# Designing a minibinder against a Micromonospora anti-sigma factor antagonist

Our starting design is a 69-residue minibinder with three helices, and it rests mainly its first and third helices against the target, an anti-sigma factor antagonist from an unclassified Micromonospora. Every structure and binding effect we discuss is computed rather than measured.

Here is the target: MGQHGDRLHIQLDVRDEMTEVRVVGEIDVASVGELRAALWAAPARPVLRVDLSGVRLLSAAGVRTLLAARLRVRARGGELVLADPDPVVARVLRVTGVHRVVPVQVGGVPAACRRSDLVACA

And here is the starting design: EDFEFFIILFISADKKLEKFASSDKKEDLFEELYKKFEKYAKGKDEEDKKILKKLFKELIADFKAELNQ

In silico complex, binder last:
Amino acid sequence: MGQHGDRLHIQLDVRDEMTEVRVVGEIDVASVGELRAALWAAPARPVLRVDLSGVRLLSAAGVRTLLAARLRVRARGGELVLADPDPVVARVLRVTGVHRVVPVQVGGVPAACRRSDLVACA
Amino acid sequence: EDFEFFIILFISADKKLEKFASSDKKEDLFEELYKKFEKYAKGKDEEDKKILKKLFKELIADFKAELNQ
């Protein structure tokens, strides 16, 4: 049962080579704590993939959290990847310059993809 | 060039905020951030400027809220 707006829903799927974090809803100052908690709880894996296909809003707080998560993931030997942002969210990533330091996948391979074929596109 | 300004600003809040939390220089920090933001936004098209302005206002509001906590 929703109040005046949708809440943020986050699901972690931990695999040997990758943790996927699916995010649905609006990422703003009121919800970003949930995103941070999920990203920080993810175990170290070669890839931490954040699926943004269900994200309708990405505020400055959300951008801030994704960049902090990138630093943390890289310090642990992994790579943060963002997946399938809608056009509005993709433009936020572009105008802030995030796309230059965090790989963004569009139309990416499903979760059953081969390990050797997972690469950041240019 | 100033592309890194937004990345650094978005990442490095915690340590910088701690330094300014008990300081008379809070207004100087925000004035400096506005100046750097204007420089970064100057070369962008109008739609990108709108997005950047909205994000920057959100970031400043977040900083102010954190400093008052």

From the binder's first helix, Phe6, Ile7 and Phe10 cover a largely nonpolar stretch of the target that includes Ala60, Val63, Leu67 and Thr96. From its third helix, Ile51, Leu52 and Leu55 lie against a patch around the target's Val92 and Val95. Charges flank these contacts: the binder's Asp45 and Asp48 pair with the target's Arg91, and its Glu66 with the target's Arg64.

We compare each design with the parent sequence, meaning the best one so far. Mutations are always in the binder.

## Design 1

With Phe3→Pro/Phe10→Tyr/Leu52→Gln/Lys54→Glu in place, the binder is predicted to fall far short of the parent sequence. Tyr10 keeps most of the phenylalanine's contacts but trades the target's Leu67 for Thr96. Gln52 gains a hydrogen bond to the backbone of the target's Val95, while the binder's Tyr40 loses its own. Burying polar groups may be costly here, though we cannot single out one mutation.

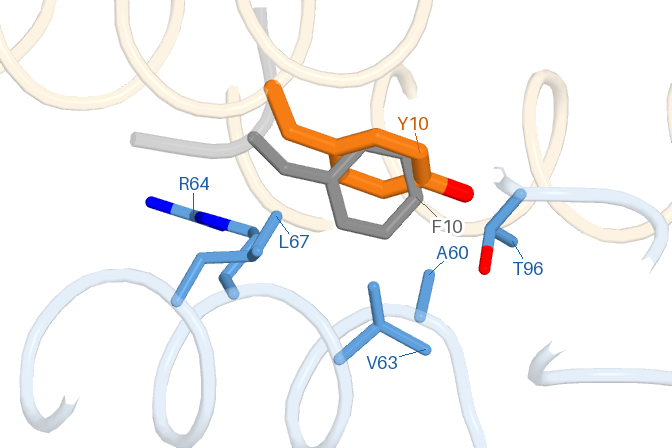
Phe10→Tyr beside the target's Ala60, Val63, Arg64, Leu67 and Thr96, with the old side chain gray, the new one orange and target residues blue. Here and below, any dashes link polar atoms that lie close in one sampled model; the text follows the consensus of the predictions, so the two can differ.

## Design 2

Due to Ile11→Val/Leu52→Phe, the modelled interaction is undermined. Valine is a carbon shorter than isoleucine and no longer reaches the target's Leu67. Phe52 rests on the target's Val95 as leucine did, so its extra bulk brings no new partner.

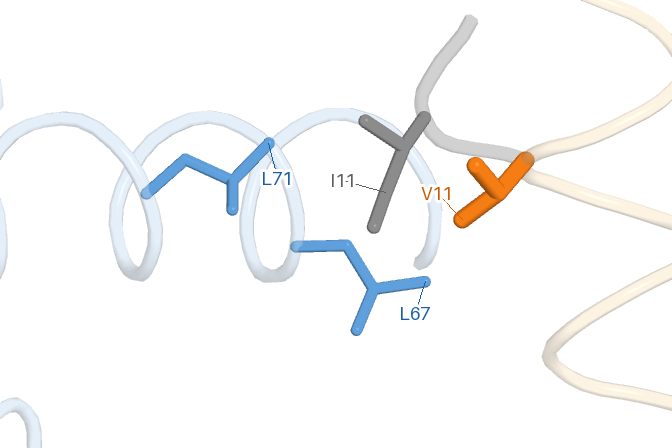
Ile11→Val with the target's Leu67 and Leu71.

## Design 3

Following Phe3→Tyr/Ala13→Phe/Asp48→Asn/Leu55→Trp, the complex is predicted to be much less stable. The binder cannot be placed reliably, so we reason from the old contacts. Asn48 lacks the charge that paired with the target's Arg91, and tryptophan may be too large where Leu55 fits against the target's Ser59, Ala60 and Val92.

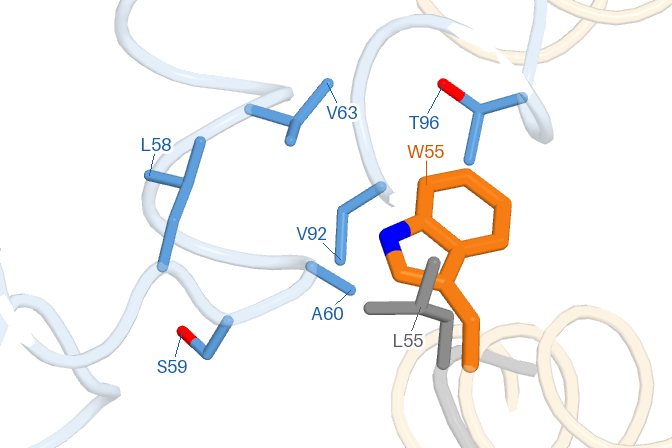
Leu55→Trp among the target's Leu58, Ser59, Ala60, Val63, Val92 and Thr96.

## Design 4

Once we introduce Asp48→Ala/Leu59→Met/Asp62→Glu/Glu66→Asp, binding is expected to decrease. Ala48 gives up the salt bridge to the target's Arg91, and Met59 loses leucine's contact with the target's Arg64. Glu62 gains a salt bridge to that same Arg64 and Asp66 retains one, but the added pairing apparently cannot cover the losses.

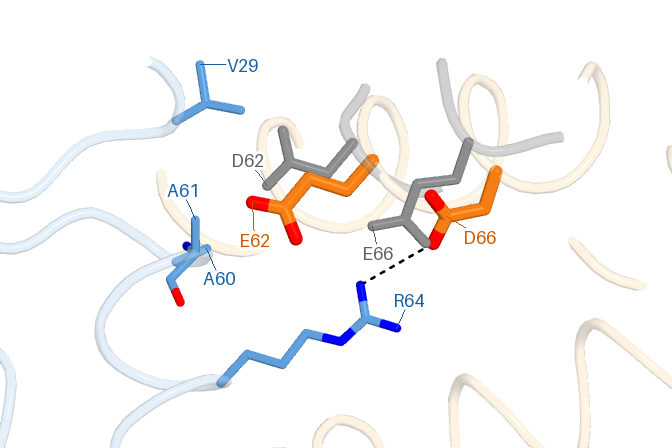
Asp62→Glu/Glu66→Asp near the target's Val29, Ala60, Ala61 and Arg64.

## Design 5

Phe3→Gly/Leu17→Lys likely makes the binder neither tighter nor looser, and we keep the parent sequence. Removing the ring at position 3 ends its contact with the target's Arg100, and Leu17 only grazed the target anyway. Contacts shift along the first helix, with Phe10 leaving the target's Ala60 and reaching Ala68 and Leu71. The Phe3 ring seems dispensable.

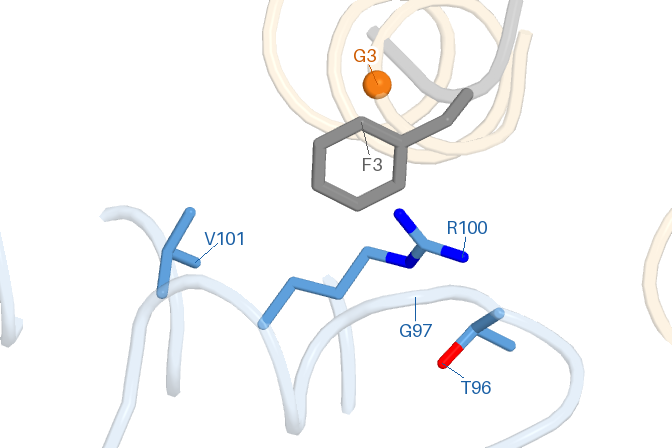
Phe3→Gly beside the target's Thr96, Gly97, Arg100 and Val101.

## Design 6

With Phe10→Arg/Asp14→Phe/Leu55→Trp/Glu58→Ile in place, the binder appears far weaker in prediction than the parent sequence. No dependable arrangement emerges. Arg10 would bring a positive charge onto a mostly nonpolar patch, next to the target's own Arg64. Tryptophan again replaces Leu55, and isoleucine cannot supply the side-chain hydrogen bonding of Glu58.

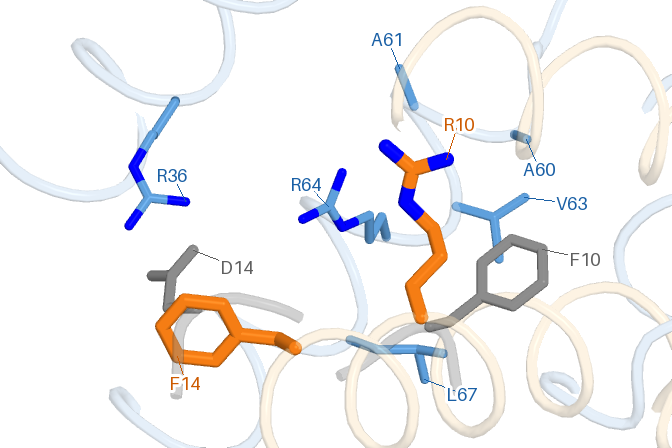
Phe10→Arg/Asp14→Phe, overlaid on the parent's pose, near the target's Ala60, Val63, Arg64 and Leu67.

## Design 7

Due to Ala41→Leu/Leu52→Ala, the predicted interaction is reinforced, and this becomes the parent sequence. The contacts do not explain the gain: position 41 has no lasting contact with the target either way, and Ala52 only brushes the target's Val95, where leucine packed. Perhaps growing one side chain while shrinking another lets the binder's helices settle together better.

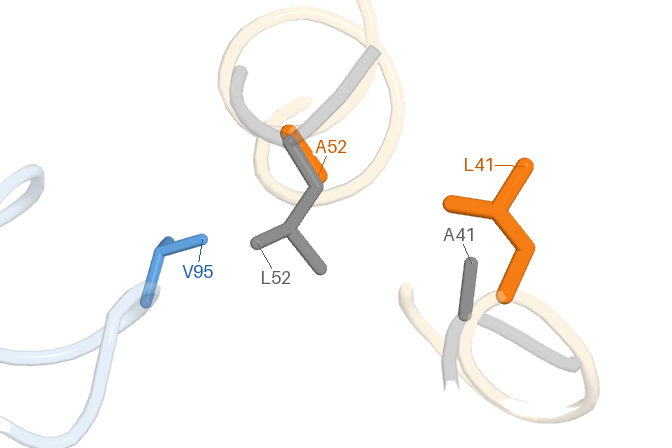
Leu52→Ala/Ala41→Leu with the target's Val95.

## Design 8

Following Ile7→His/Glu47→Asp/Glu58→Leu/Leu59→Arg, the modelled complex is much less stable. Its geometry is uncertain, but the old contacts suggest reasons. Polar histidine replaces an isoleucine that lay on the target's Leu67, Gly97 and Val98. Leu58 gives up a side chain able to hydrogen bond to the backbone of the target's Ala60, and Arg59 puts a long, charged group beside that alanine.

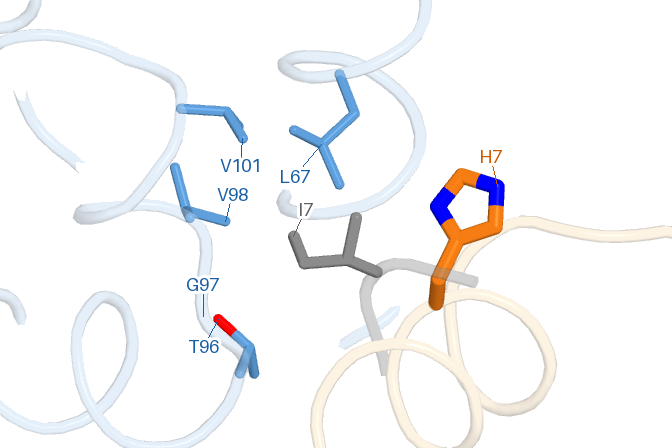
Ile7→His among the target's Leu67, Thr96, Gly97, Val98 and Val101.

## Design 9

Once we try Phe3→Gly/Ile51→Val, binding is expected to stay about level, so the parent sequence stands. Phe3 has no steady partner in this parent, leaving little to lose. Val51 reaches the target's Arg91, Val92 and Val95 just as isoleucine does, so the smaller branched side chain seems sufficient.

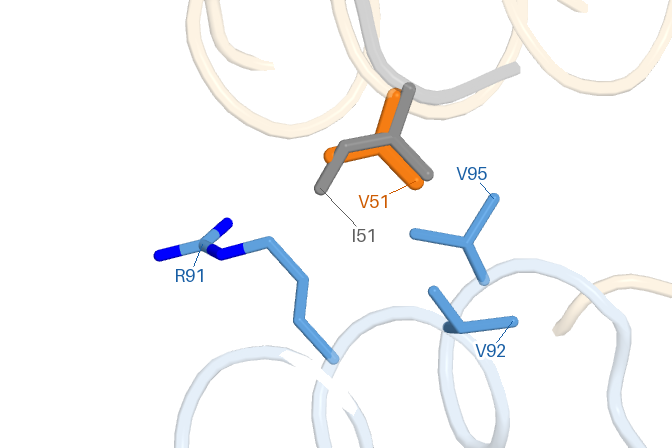
Ile51→Val against the target's Arg91, Val92 and Val95.

## Design 10

Phe3→Gly/Phe20→Val/Leu33→Trp/Glu58→Gln likely makes the binder tighter, and we carry all four mutations forward. Gln58 keeps the hydrogen bond to the backbone of the target's Ala60 and now also packs against that residue. A neutral amide may be easier to bury there than a carboxylate. The binder's Phe63 also picks up the target's Arg64. Gly3 merely skims the surface, and positions 20 and 33 make no steady contact, though they could act through the fold. We cannot divide the credit.

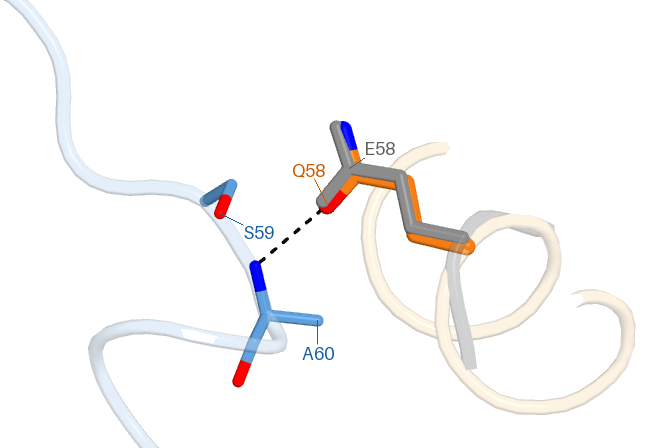
Glu58→Gln beside the target's Ser59 and Ala60.

## Design 11

With Ile51→Val/Leu59→Ala in place, the binder is predicted to outbind the parent sequence, and it takes over that role. Val51 adds the target's Val92 to its partners, while Ala59 only grazes the target's Ala60. Elsewhere, the binder's Ile7, Phe10 and Leu55 gain the target's Val101, Ala60 and Ser59 respectively, although its Asp45 loses a salt bridge.

Smaller side chains may let the binder seat more closely. Since Val51 brought no gain in design 9, we might suspect Ala59, but the backgrounds differ.

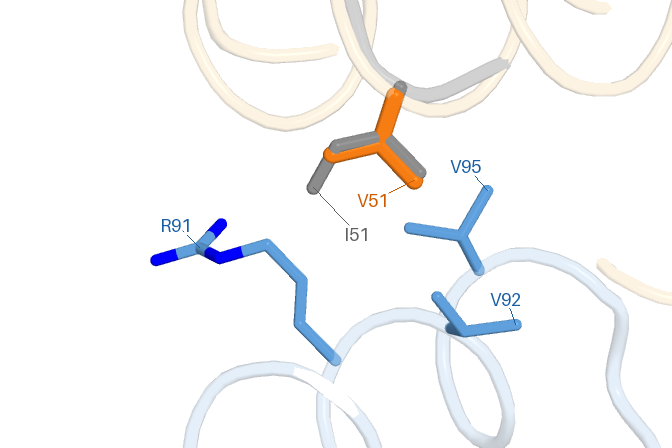
Ile51→Val with the target's Arg91, Val92 and Val95.

## Design 12

Due to Gly3→His/Phe10→Ile, the computed interaction is weakened. His3 gains a hydrogen bond to the target's Arg100, but Ile10 holds only the target's Arg64 and Leu67, letting go of Ala60 and Val63. A bond at the edge apparently does not replace the broad coverage of an aromatic ring.

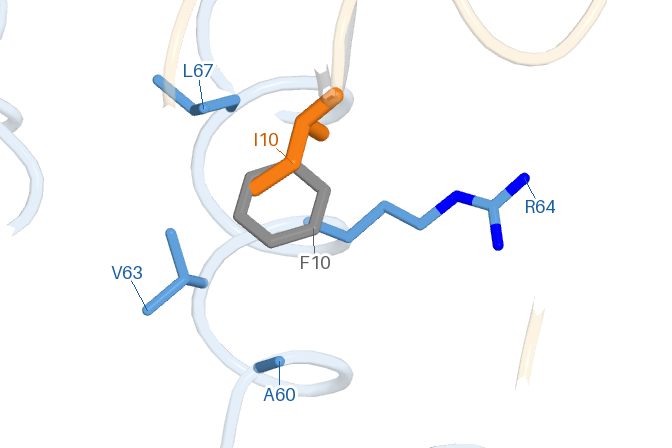
Phe10→Ile facing the target's Ala60, Val63, Arg64 and Leu67.

## Design 13

Following Ala13→Glu/Ala59→Val, the complex is predicted to be less stable. Glu13 finds no steady partner, and Val59 only brushes the target's Ala60 and Arg64. The binder's Ile7 and Leu55 lose the contacts they gained in design 11, although others appear along the first helix. This fits the idea that bulk at position 59 disturbs the seating.

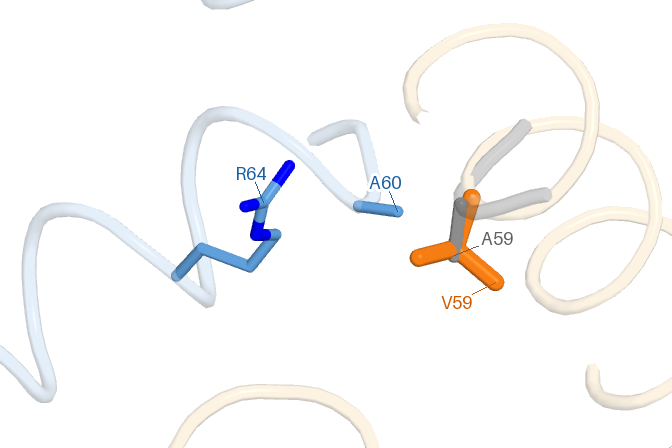
Ala59→Val near the target's Ala60 and Arg64.

## Design 14

Once Ala52→Asp/Glu66→Arg is introduced, binding is expected to drop sharply. The complex has no trustworthy geometry, but both changes are chemically suspect. Arg66 turns a salt bridge with the target's Arg64 into a likely repulsion, and Asp52 places a charge beside the target's nonpolar Val95.

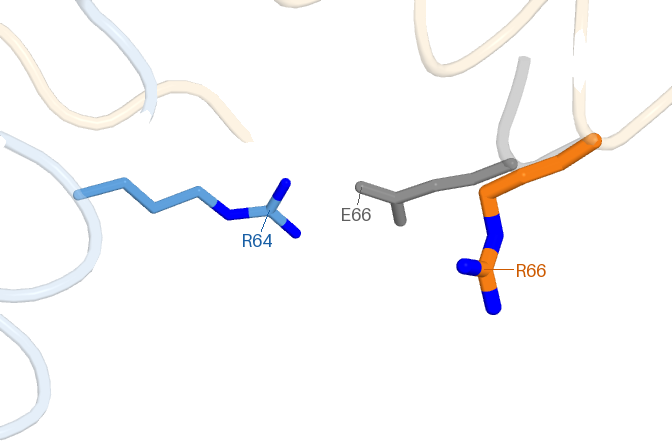
Glu66→Arg, overlaid on the parent's pose, with the target's Arg64.

## Design 15

Phe6→Leu/Leu55→Asn likely makes the binder much looser. It finds no well-defined position. In the parent sequence, Phe6 lies on the target's Thr96 and Leu55 on the target's Ser59, Ala60 and Val92. Leucine offers less surface than the ring, and asparagine, though close to leucine in size, is polar, so both contacts probably suffer.

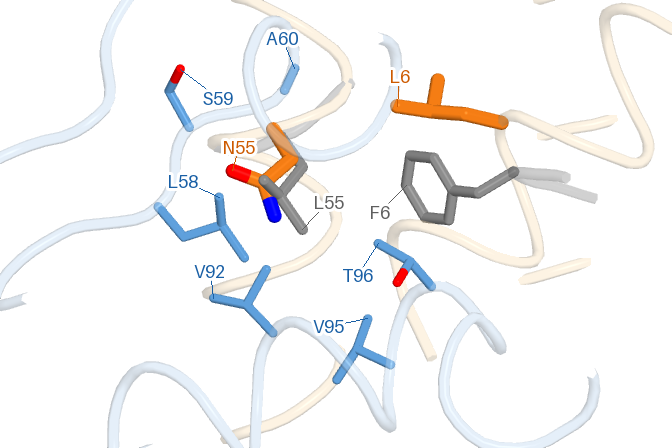
Leu55→Asn/Phe6→Leu, overlaid on the parent's pose, near the target's Ser59, Ala60, Val92 and Thr96.

## Design 16

With Tyr40→Phe/Lys42→Glu in place, the binder appears to match the parent sequence in predicted binding, and we leave the parent unchanged. Without its hydroxyl, Phe40 cannot hydrogen bond to the backbone of the target's Val95, and position 42 has no steady contact with either charge. That hydrogen bond seems to contribute little.

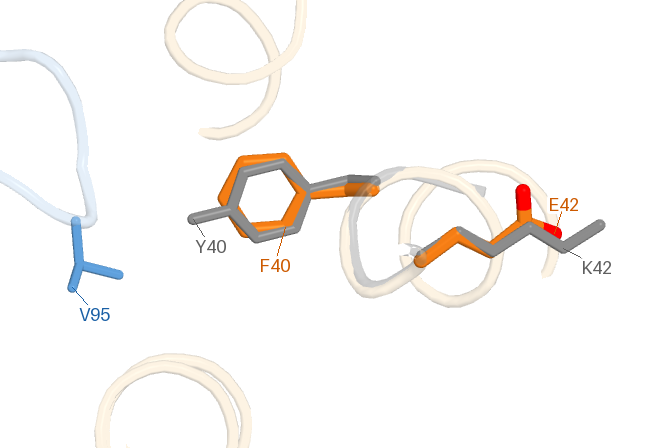
Tyr40→Phe/Lys42→Glu with the target's Val95.

## Design 17

Due to Phe10→Tyr/Ala52→Ser/Ala59→Ile/Glu66→Asp, the predicted interaction is severely undermined. We have no reliable new contacts to inspect. Tyr10 and Ser52 add hydroxyls near nonpolar target surface, Ile59 restores bulk beside the target's Ala60, and Asp66 shortens the reach toward the target's Arg64. Any of these could contribute.

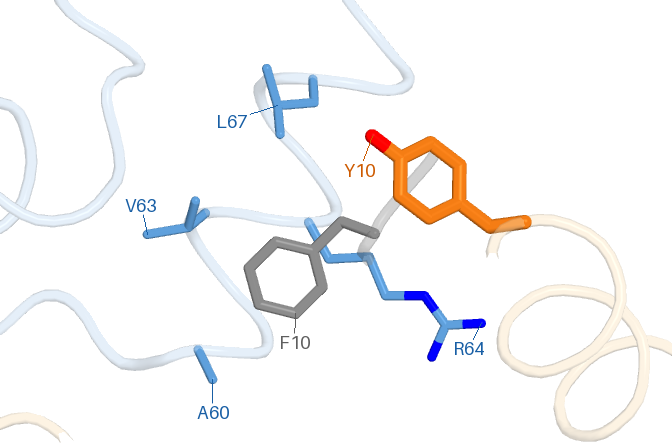
Phe10→Tyr, overlaid on the parent's pose, with the target's Ala60, Val63, Arg64 and Leu67.

## Design 18

Following Gly3→Pro/Phe10→Leu/Asp45→Tyr/Val51→Gln, the computed complex is far less stable. Again the binder's placement is unresolved. Leu10 removes the ring that spans the target's Ala60, Val63, Arg64 and Leu67, and Gln51 brings a polar amide against the target's Val92 and Val95. Positions 3 and 45 had only glancing contacts to lose.

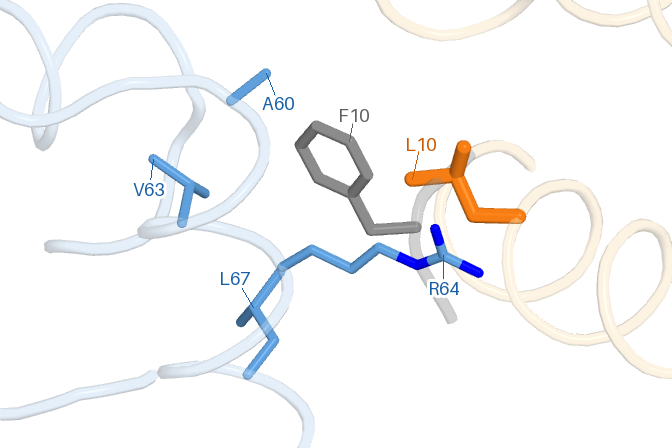
Phe10→Leu, overlaid on the parent's pose, with the target's Ala60, Val63, Arg64 and Leu67.

## What this target wants

The best sequence overall is design 11: EDGEFFIILFISADKKLEKVASSDKKEDLFEEWYKKFEKYLKGKDEEDKKVAKKLFKQAIADFKAELNQ

It carries Phe3→Gly/Phe20→Val/Leu33→Trp/Ala41→Leu/Ile51→Val/Leu52→Ala/Glu58→Gln/Leu59→Ala. Its interface is modelled with confidence, and it is predicted to bind far better than the starting design.

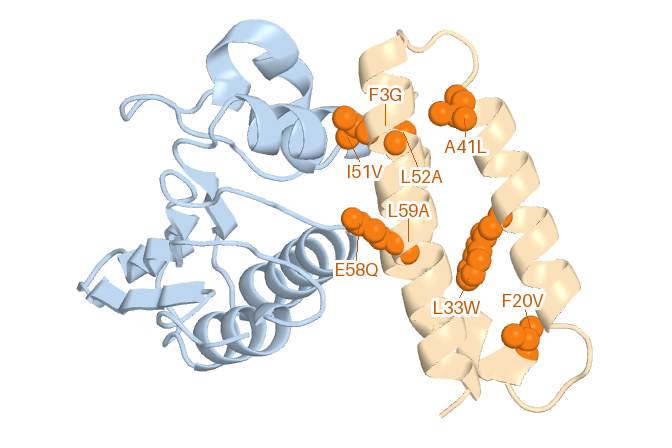
The final complex, with the target pale blue, the binder pale orange and side chains that differ from the start as orange spheres.

Because mutations always came in groups, our lessons about individual positions are inferences. The predictions favor a nonpolar center. On the binder's first helix, that means Phe10 across the target's Ala60, Val63, Arg64 and Leu67, supported by Phe6 and Ile7; every design that replaced Phe10 fared worse. On the third helix, it means Leu55 against the target's Ser59, Ala60 and Val92, and valine or isoleucine at position 51 against the target's Val92 and Val95.

Around that center, they favor alanine at binder positions 52 and 59, and glutamine at 58 to hydrogen bond with the backbone of the target's Ala60. Acidic residues suit the rim: in the final model, the binder's Asp48 pairs with the target's Arg91 and Arg94, and its Asp14 and Glu66 with the target's Arg64. The binder's Phe3 ring and Tyr40 hydroxyl appear optional.

The predictions argue against polar or charged side chains at binder positions 7, 10, 51, 52 and 55, extra bulk at 55 or 59, losing the acid at 48, and placing positive charge near the target's Arg64.